Biochemist: The target is the archaeal small ribosomal subunit protein eS6: MPKASVVKIVVSDPKSGKAIQIETKEPQWLYGKKIGDTIDGSKIGLDGYELKITGGSDIAGFPMRKEVEGAVRKKIWWWVDKRMRVKKTVYGNTISDEIVQVNTVIVKYGEKPFEEIYNEFKSNKQ

The starting design is a 66-residue minibinder: DDEFFEDLFDVMLALLLTMYARGEDEDEIERLLRELYRLRRRGYRDDRDARRLFREIFRFWERFQQ

Here is the predicted structure of the unmutated complex.
């Protein structure tokens, strides 16, 4: 049974609202990190950038939630709007080998402008 | 109400970025991402705008799960 051997790291830029994704094929350096932790962008080729983990998704597609401690699945009440809630399975706040996607936001910019990185990403993806 | 909207912001961001990684509707998801960040910067001053955006994102997510 393959645990996640490749993790997609989504990097979003709050200034422009643009995002890229970068795969890491040896994701062990992410294990144990939590929502709210800062990671070094140099680990994924974004020298000088610092990224804050905002969430992610596990191999079953369940989203990570910051208020659930650990690398566990848990059913929580999830508000769809103020008048409606449903009970949904989520993953806890800690990255494990079950996580296939890690979402981040830029909190420190490197020398290479993000617009340039984004344009390179779009060119390669096409 | 600010606490409620901040919790929903975190959820909506997670949904948008998850859908973005799938590669479908990227332009529309990027538009929604820009709107979501703009909403947070304004501090949720207009509840109707916040609710409208969150419903739109959730509708995208519902289609994503089909």
């Amino acid at each position: 049974m393959p645990k996640a051997s490749v993790v997609k790291i989504v990097v979003s830029d709050p200034k422009s609202g643009k995002a890229i994704q970068i795969e890491t094929k040896e994701p062990q350096w992410l294990y144990g990190k939590k929502i709210g932790d800062t990671i070094d962008g140099s680990k994924i080729g974004l020298d000088g950038y610092e990224l804050k983990i905002t969430g992610g998704s596990d191999i079953a597609g369940f989203p990570m939630r910051k208020e659930v401690e650990g690398a566990v699945r848990k059913k929580i009440w999830w508000w769809v709007d103020k008048r409606m809630r449903v009970k949904k399975t989520v993953y806890g706040n800690t990255i494990s080998d079950e996580i296939v996607q890690v979402n981040t936001v830029i909190v420190k910019y490197g020398e290479k402008p993000f617009e340039e990185i984004y344009n390179e990403f779009k060119s390669n993806k096409q | 109400d600010d606490e409620f909207f901040e919790d929903l912001f975190d959820v909506m961001l997670a949904l948008l970025l998850t859908m973005y990684a799938r590669g479908e509707d990227e332009d529309e998801i990027e538009r929604l991402l820009r709107e979501l960040y703009r909403l947070r910067r304004r501090g949720y001053r207009d509840d109707r705008d916040a609710r409208r955006l969150f419903r739109e994102i959730f509708r995208f997510w519902e289609r994503f799960q089909q």

All structures and outcomes here are computed predictions, not measurements.

What happens when the binder takes Leu15 to Asn, Tyr20 to Gln and Glu30 to Leu?

Structural biologist: Predicted affinity falls sharply, so the starting design remains our template. There, Leu15 rests on target Trp78, Tyr20 on target Ala19 and Ile20, and Glu30 bonds with target Tyr118 and Lys122. Losing these contacts may matter, but the variant cannot be placed reliably, and no edit can be singled out.

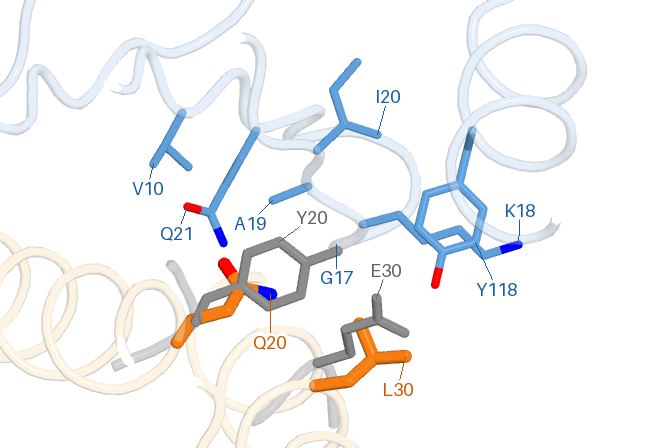
Tyr20 to Gln and Glu30 to Leu near target Ala19, Ile20 and Tyr118, with old side chains gray, new ones orange and target residues blue. In every panel, a dashed line is a polar contact in that particular model; a bond that most other predictions lack is treated as absent in the text.

Biochemist: What about Val11 to Ala with Leu15 to Phe, in the first helix?

Structural biologist: Predicted affinity holds steady, and the template stays. Val11 touches target Arg65 and Trp78, whereas alanine only grazes Arg65. Phenylalanine keeps leucine's contact with Trp78.

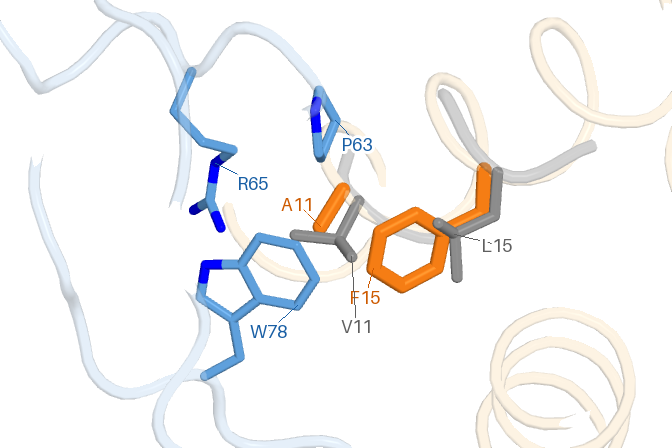
Val11 to Ala and Leu15 to Phe near target Pro63, Arg65 and Trp78.

Biochemist: And Asp1 to Gln, Leu15 to Tyr and Leu17 to Phe?

Structural biologist: That combination is computed to be unfavorable, with no dependable binding geometry. Asp1 has no lasting partner, Leu15 meets target Trp78, and Leu17 nestles against target Val10, Ser12 and Asn103. A ring might crowd that last site, though the edits aren't separated.

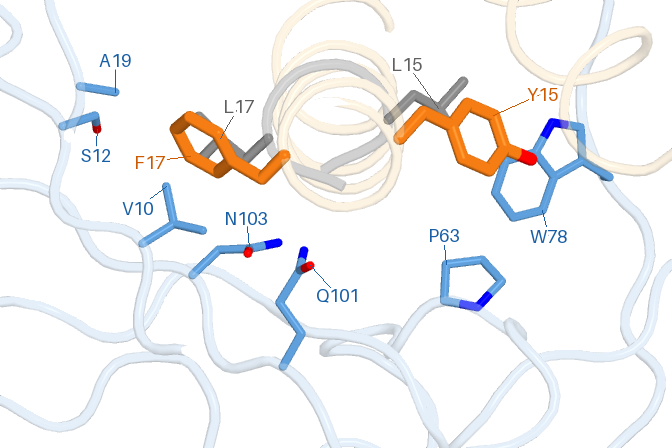
Leu17 to Phe and Leu15 to Tyr near target Val10, Ser12, Trp78 and Asn103.

Biochemist: How does Tyr37 to Phe fare, in the second helix?

Structural biologist: It is predicted to be harmless, but isn't kept. The hydrogen bond to target Ser12 disappears, while the ring lies against Ser12, Pro14 and Val105, suggesting the hydroxyl is dispensable.

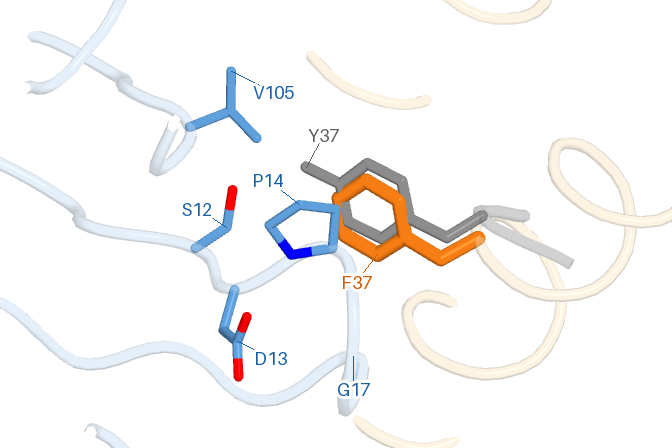
Tyr37 to Phe beside target Ser12, Pro14 and Val105.

Biochemist: Suppose Glu26 to Pro accompanies Tyr37 to Phe?

Structural biologist: The prediction is essentially unchanged, as is the template. Phe37 sits as before. Proline gives up Glu26's salt bridges to target Lys122 and Lys125, and binder Glu30 loses its own to Lys122, so these charge pairs seem to add little.

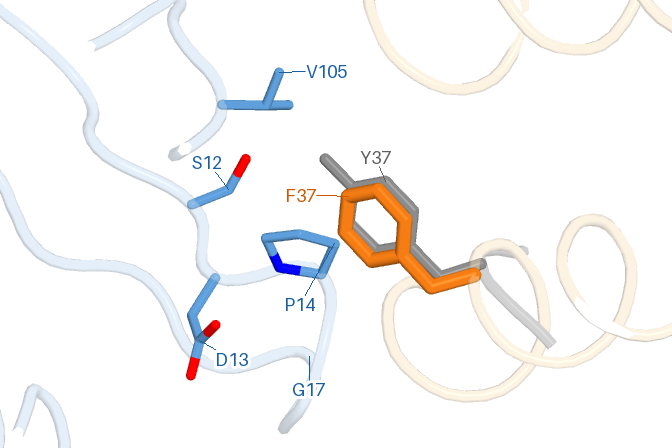
Tyr37 to Phe among target Ser12, Pro14, Gly17 and Val105.

Biochemist: What does Ala21 to Gly do?

Structural biologist: Predicted affinity rises, making this variant the template. Glycine loses alanine's contact with target Gln101 but keeps the backbone hydrogen bond to target Lys8. Binder Thr18 gains hydrogen bonds to target Gln101 and Asn103, and binder Tyr20 reaches target Val10. Removing the methyl may let the first helix settle closer.

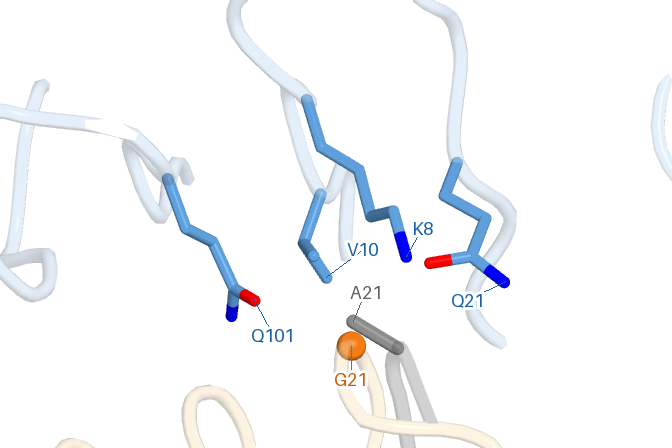
Ala21 to Gly near target Lys8, Val10 and Gln101.

Biochemist: And Ala14 to Asn with Tyr37 to Phe?

Structural biologist: Predicted affinity rises sharply, and both edits enter the template. Ala14 only brushes target Asn103. Asparagine, whose amide both donates and accepts hydrogen bonds, lies against target Gly55 and bonds to Asn103 and the backbones of Gly56 and Met64. Phe37 again trades its bond to target Ser12 for packing. Since that edit was neutral earlier, Asn14 is the likelier cause, though it isn't tested alone.

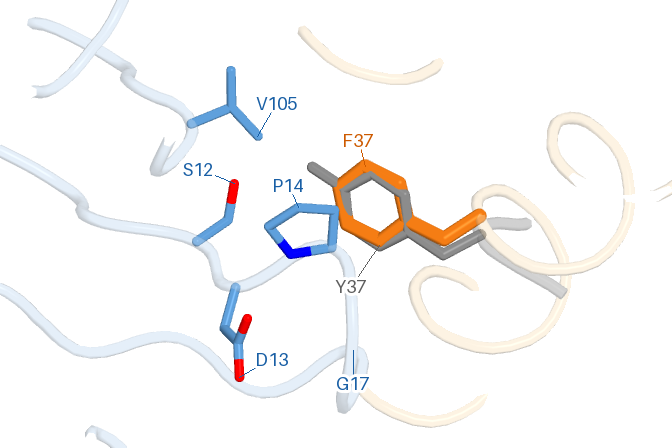
Tyr37 to Phe with target Ser12, Pro14, Gly17 and Val105.

Biochemist: What comes of Leu15 to Phe with Glu35 to Arg?

Structural biologist: The pair is computed to be neutral and isn't adopted. Leu15's contacts with target Pro63 and Trp78 vanish, although binder Trp61 now meets Trp78. Neither residue at binder position 35 engages the target consistently.

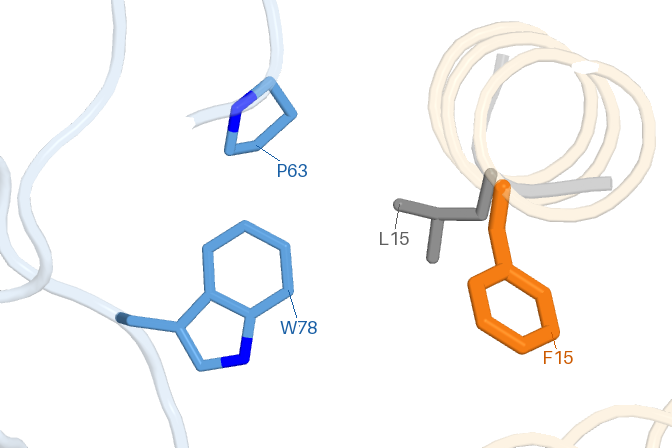
Leu15 to Phe near target Pro63 and Trp78.

Biochemist: And Phe4 to Tyr, early in the first helix?

Structural biologist: Predicted affinity stays level, so Phe4 remains. The ring exchanges one target neighbor, Trp79, for another, Asp81.

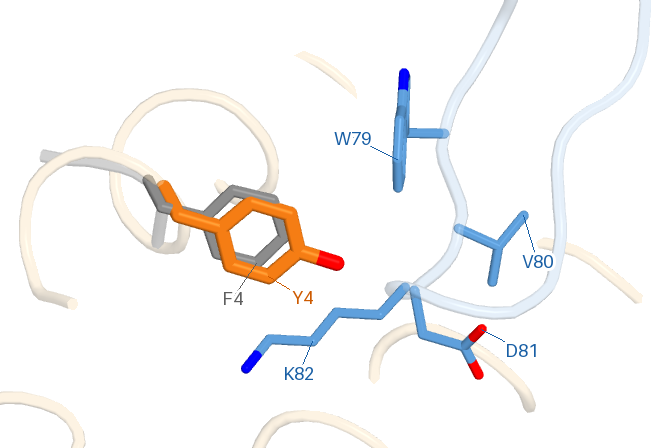
Phe4 to Tyr near target Trp79 and Asp81.

Biochemist: What about Leu15 to Phe by itself?

Structural biologist: It makes no clear predicted difference, and the template stands. Contact with target Pro63 and Trp78 is again lost. Elsewhere, salt bridges to target Lys66 and Asp81 disappear while hydrogen bonds to Ser57 and Lys122 form, perhaps balancing out.

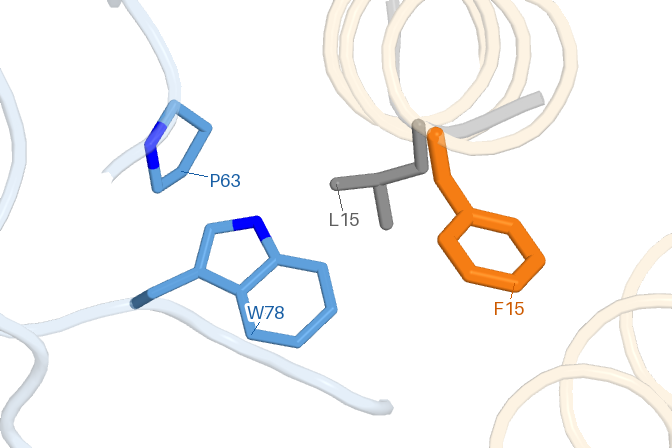
Leu15 to Phe beside target Pro63 and Trp78.

Biochemist: And Leu15 to Phe, Glu35 to Arg and Phe60 to Arg together?

Structural biologist: The set is predicted to be helpful, and all three join the template. Phe15 touches target Trp78 but lacks leucine's contact with Pro63, and binder Glu30 gains contacts with target Lys18 and Ala19. Binder positions 35 and 60 have no stable target partner before or after. Arg60 distinguishes this variant from the earlier neutral pair, but the contacts don't explain the gain.

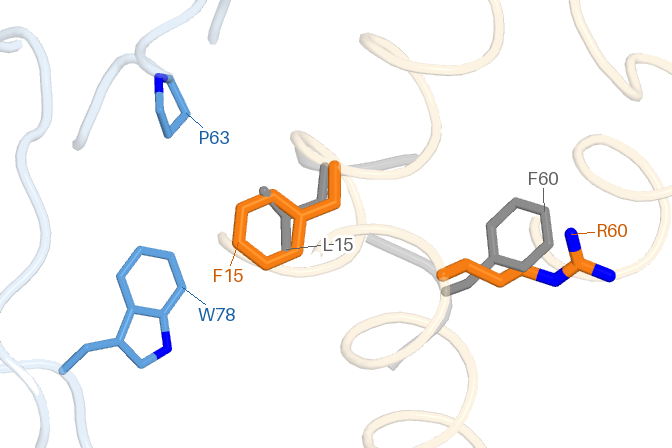
Leu15 to Phe and Phe60 to Arg, shown with target Pro63 and Trp78.

Biochemist: How about Phe15 to Ser?

Structural biologist: That is predicted to be harmless, though Phe15 stays. The small serine no longer reaches target Trp78, which suggests that this contact is optional.

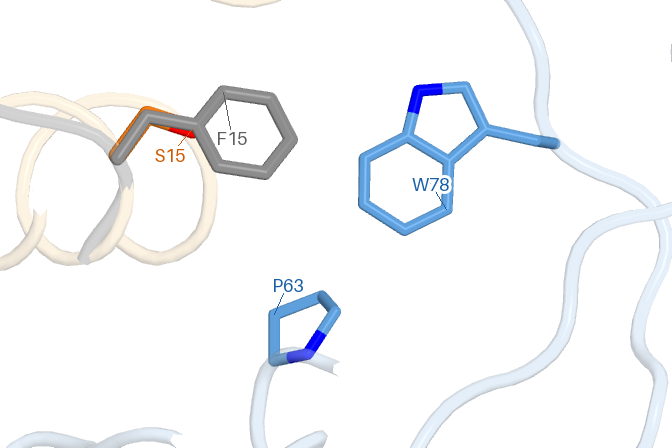
Phe15 to Ser near target Pro63 and Trp78.

Biochemist: What does Phe4 to Tyr do on this template?

Structural biologist: Predicted affinity is again about the same, so it isn't kept. Phe4 has no persistent contact here. Tyrosine touches target Asp81 and Lys82 and hydrogen-bonds to the Lys82 backbone, without evident benefit.

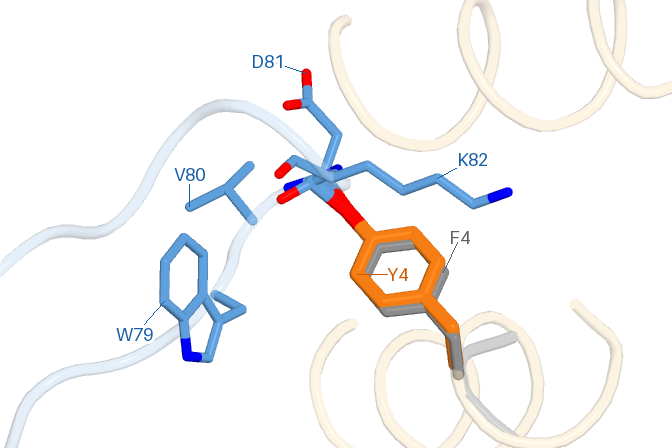
Phe4 to Tyr beside target Asp81 and Lys82.

Biochemist: And Phe58 to His, in the third helix?

Structural biologist: The edit is computed to be neutral, leaving the template alone. Histidine meets target Val80 where phenylalanine has no regular partner, but that contact apparently adds little.

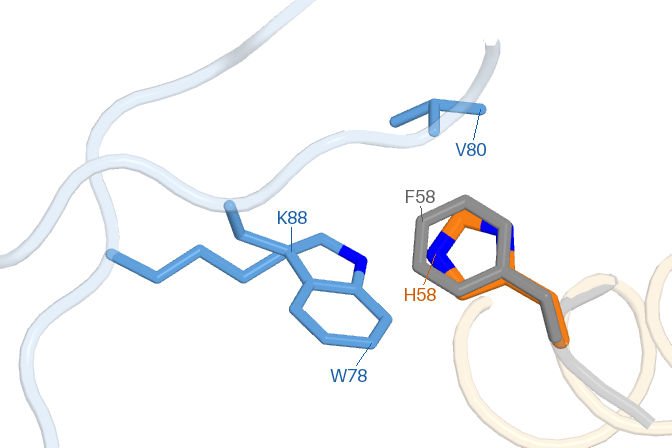
Phe58 to His near target Trp78, Val80 and Lys88.

Biochemist: What follows from Phe15 to Lys, Glu26 to Gln and Glu30 to Tyr?

Structural biologist: Predicted affinity falls. Lys15 still touches target Trp78, but uncharged Gln26 loses the salt bridges to target Lys122 and Lys125. Tyr30 keeps most of glutamate's contacts, though not the hydrogen bond to target Tyr118, and binder Phe37 loses target Ser12 and Gly17. Those salt bridges seemed expendable earlier, so their loss alone is a doubtful explanation.

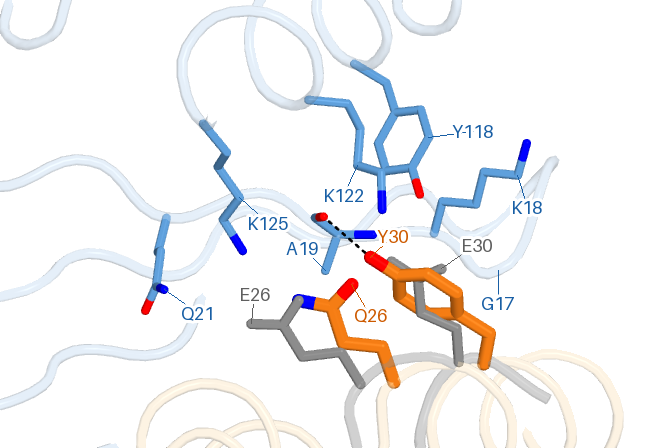
Glu30 to Tyr and Glu26 to Gln near target Ala19, Tyr118, Lys122 and Lys125.

Biochemist: And Leu17 to Tyr with Glu62 to Met?

Structural biologist: This is computed to be strongly unfavorable, and no trustworthy complex emerges. Glu62 has no lasting target contact, whereas Leu17 fits against target Val10, Ser12 and Asn103. Both variants with a ring at 17 lose predicted affinity, suggesting limited room, although neither isolates that edit.

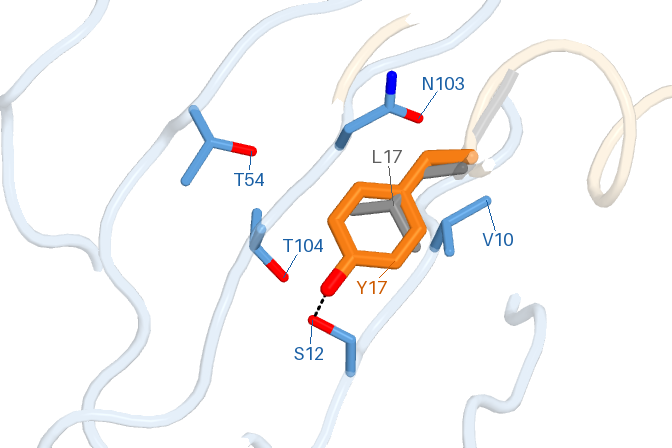
Leu17 to Tyr among target Val10, Ser12 and Asn103.

Biochemist: What about Asn14 to Asp with Phe37 to Trp?

Structural biologist: The pair is predicted to be harmful. Aspartate keeps hydrogen bonds to target Gly56 and Asn103 but loses the one to the Met64 backbone, plausibly because it lacks asparagine's donor group. The bulkier Trp37 retains target Pro14 and Val105 but loses Ser12 and Gly17. Either edit could contribute.

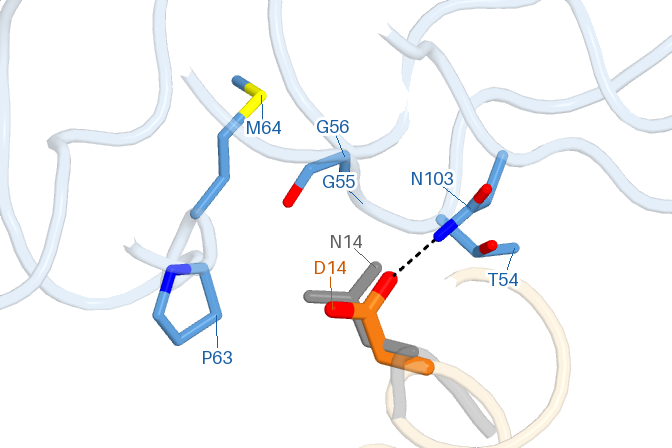
Asn14 to Asp near target Gly56, Met64 and Asn103.

Biochemist: And Asn14 to Asp, Gly21 to Ala and Phe37 to Tyr?

Structural biologist: Predicted affinity falls steeply. Asp14 again misses target Met64, Ala21 puts a methyl back against target Gln101, and Tyr37 regains its bond to target Ser12. Tyrosine and phenylalanine looked interchangeable earlier, so positions 14 and 21 are the likelier causes.

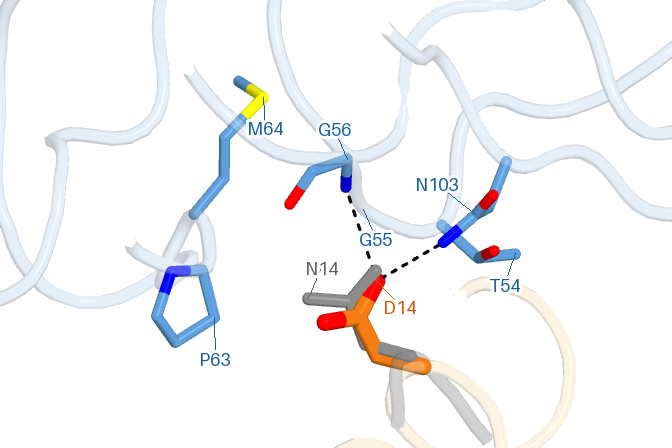
Asn14 to Asp beside target Gly55, Gly56, Met64 and Asn103.

Biochemist: Which design comes out best overall?

Structural biologist: The template carrying Asn14, Phe15, Gly21, Arg35, Phe37 and Arg60, with a confidently modelled interface and predicted affinity far above the start: DDEFFEDLFDVMLNFLLTMYGRGEDEDEIERLLRRLFRLRRRGYRDDRDARRLFREIFRRWERFQQ

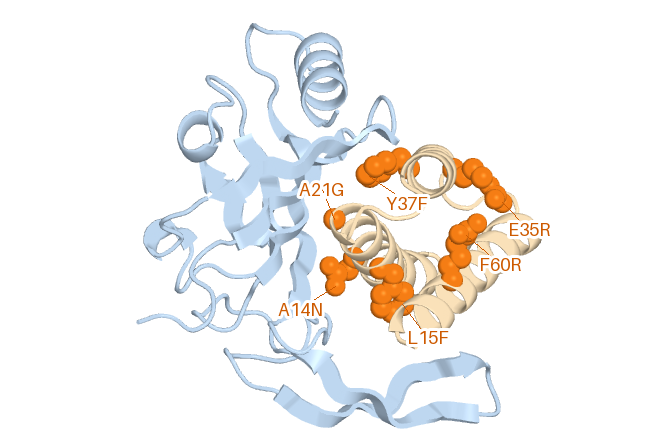
The whole final complex, with the target pale blue, the binder pale orange and side chains that differ from the start as orange spheres.

Biochemist: So what does this target want from a binder?

Structural biologist: The predictions favor a closely fitting first helix: an amide at 14 to bond with target Gly56, Met64 and Asn103, leucine at 17 against target Val10 and Ser12, and glycine at 21 near target Lys8. On the second helix, they favor phenylalanine or tyrosine at 37 against target Pro14 and Val105. Binder Tyr20 and Glu30 seem worth keeping, though they change only alongside other edits, while positions 4, 15 and 58 tolerate some variety. Arg60 belongs to a favorable combination without an evident contact. With the caveat that these edits come in groups, the predictions argue against aspartate at 14, aromatic rings at 17, a restored methyl at 21 and possibly tryptophan at 37.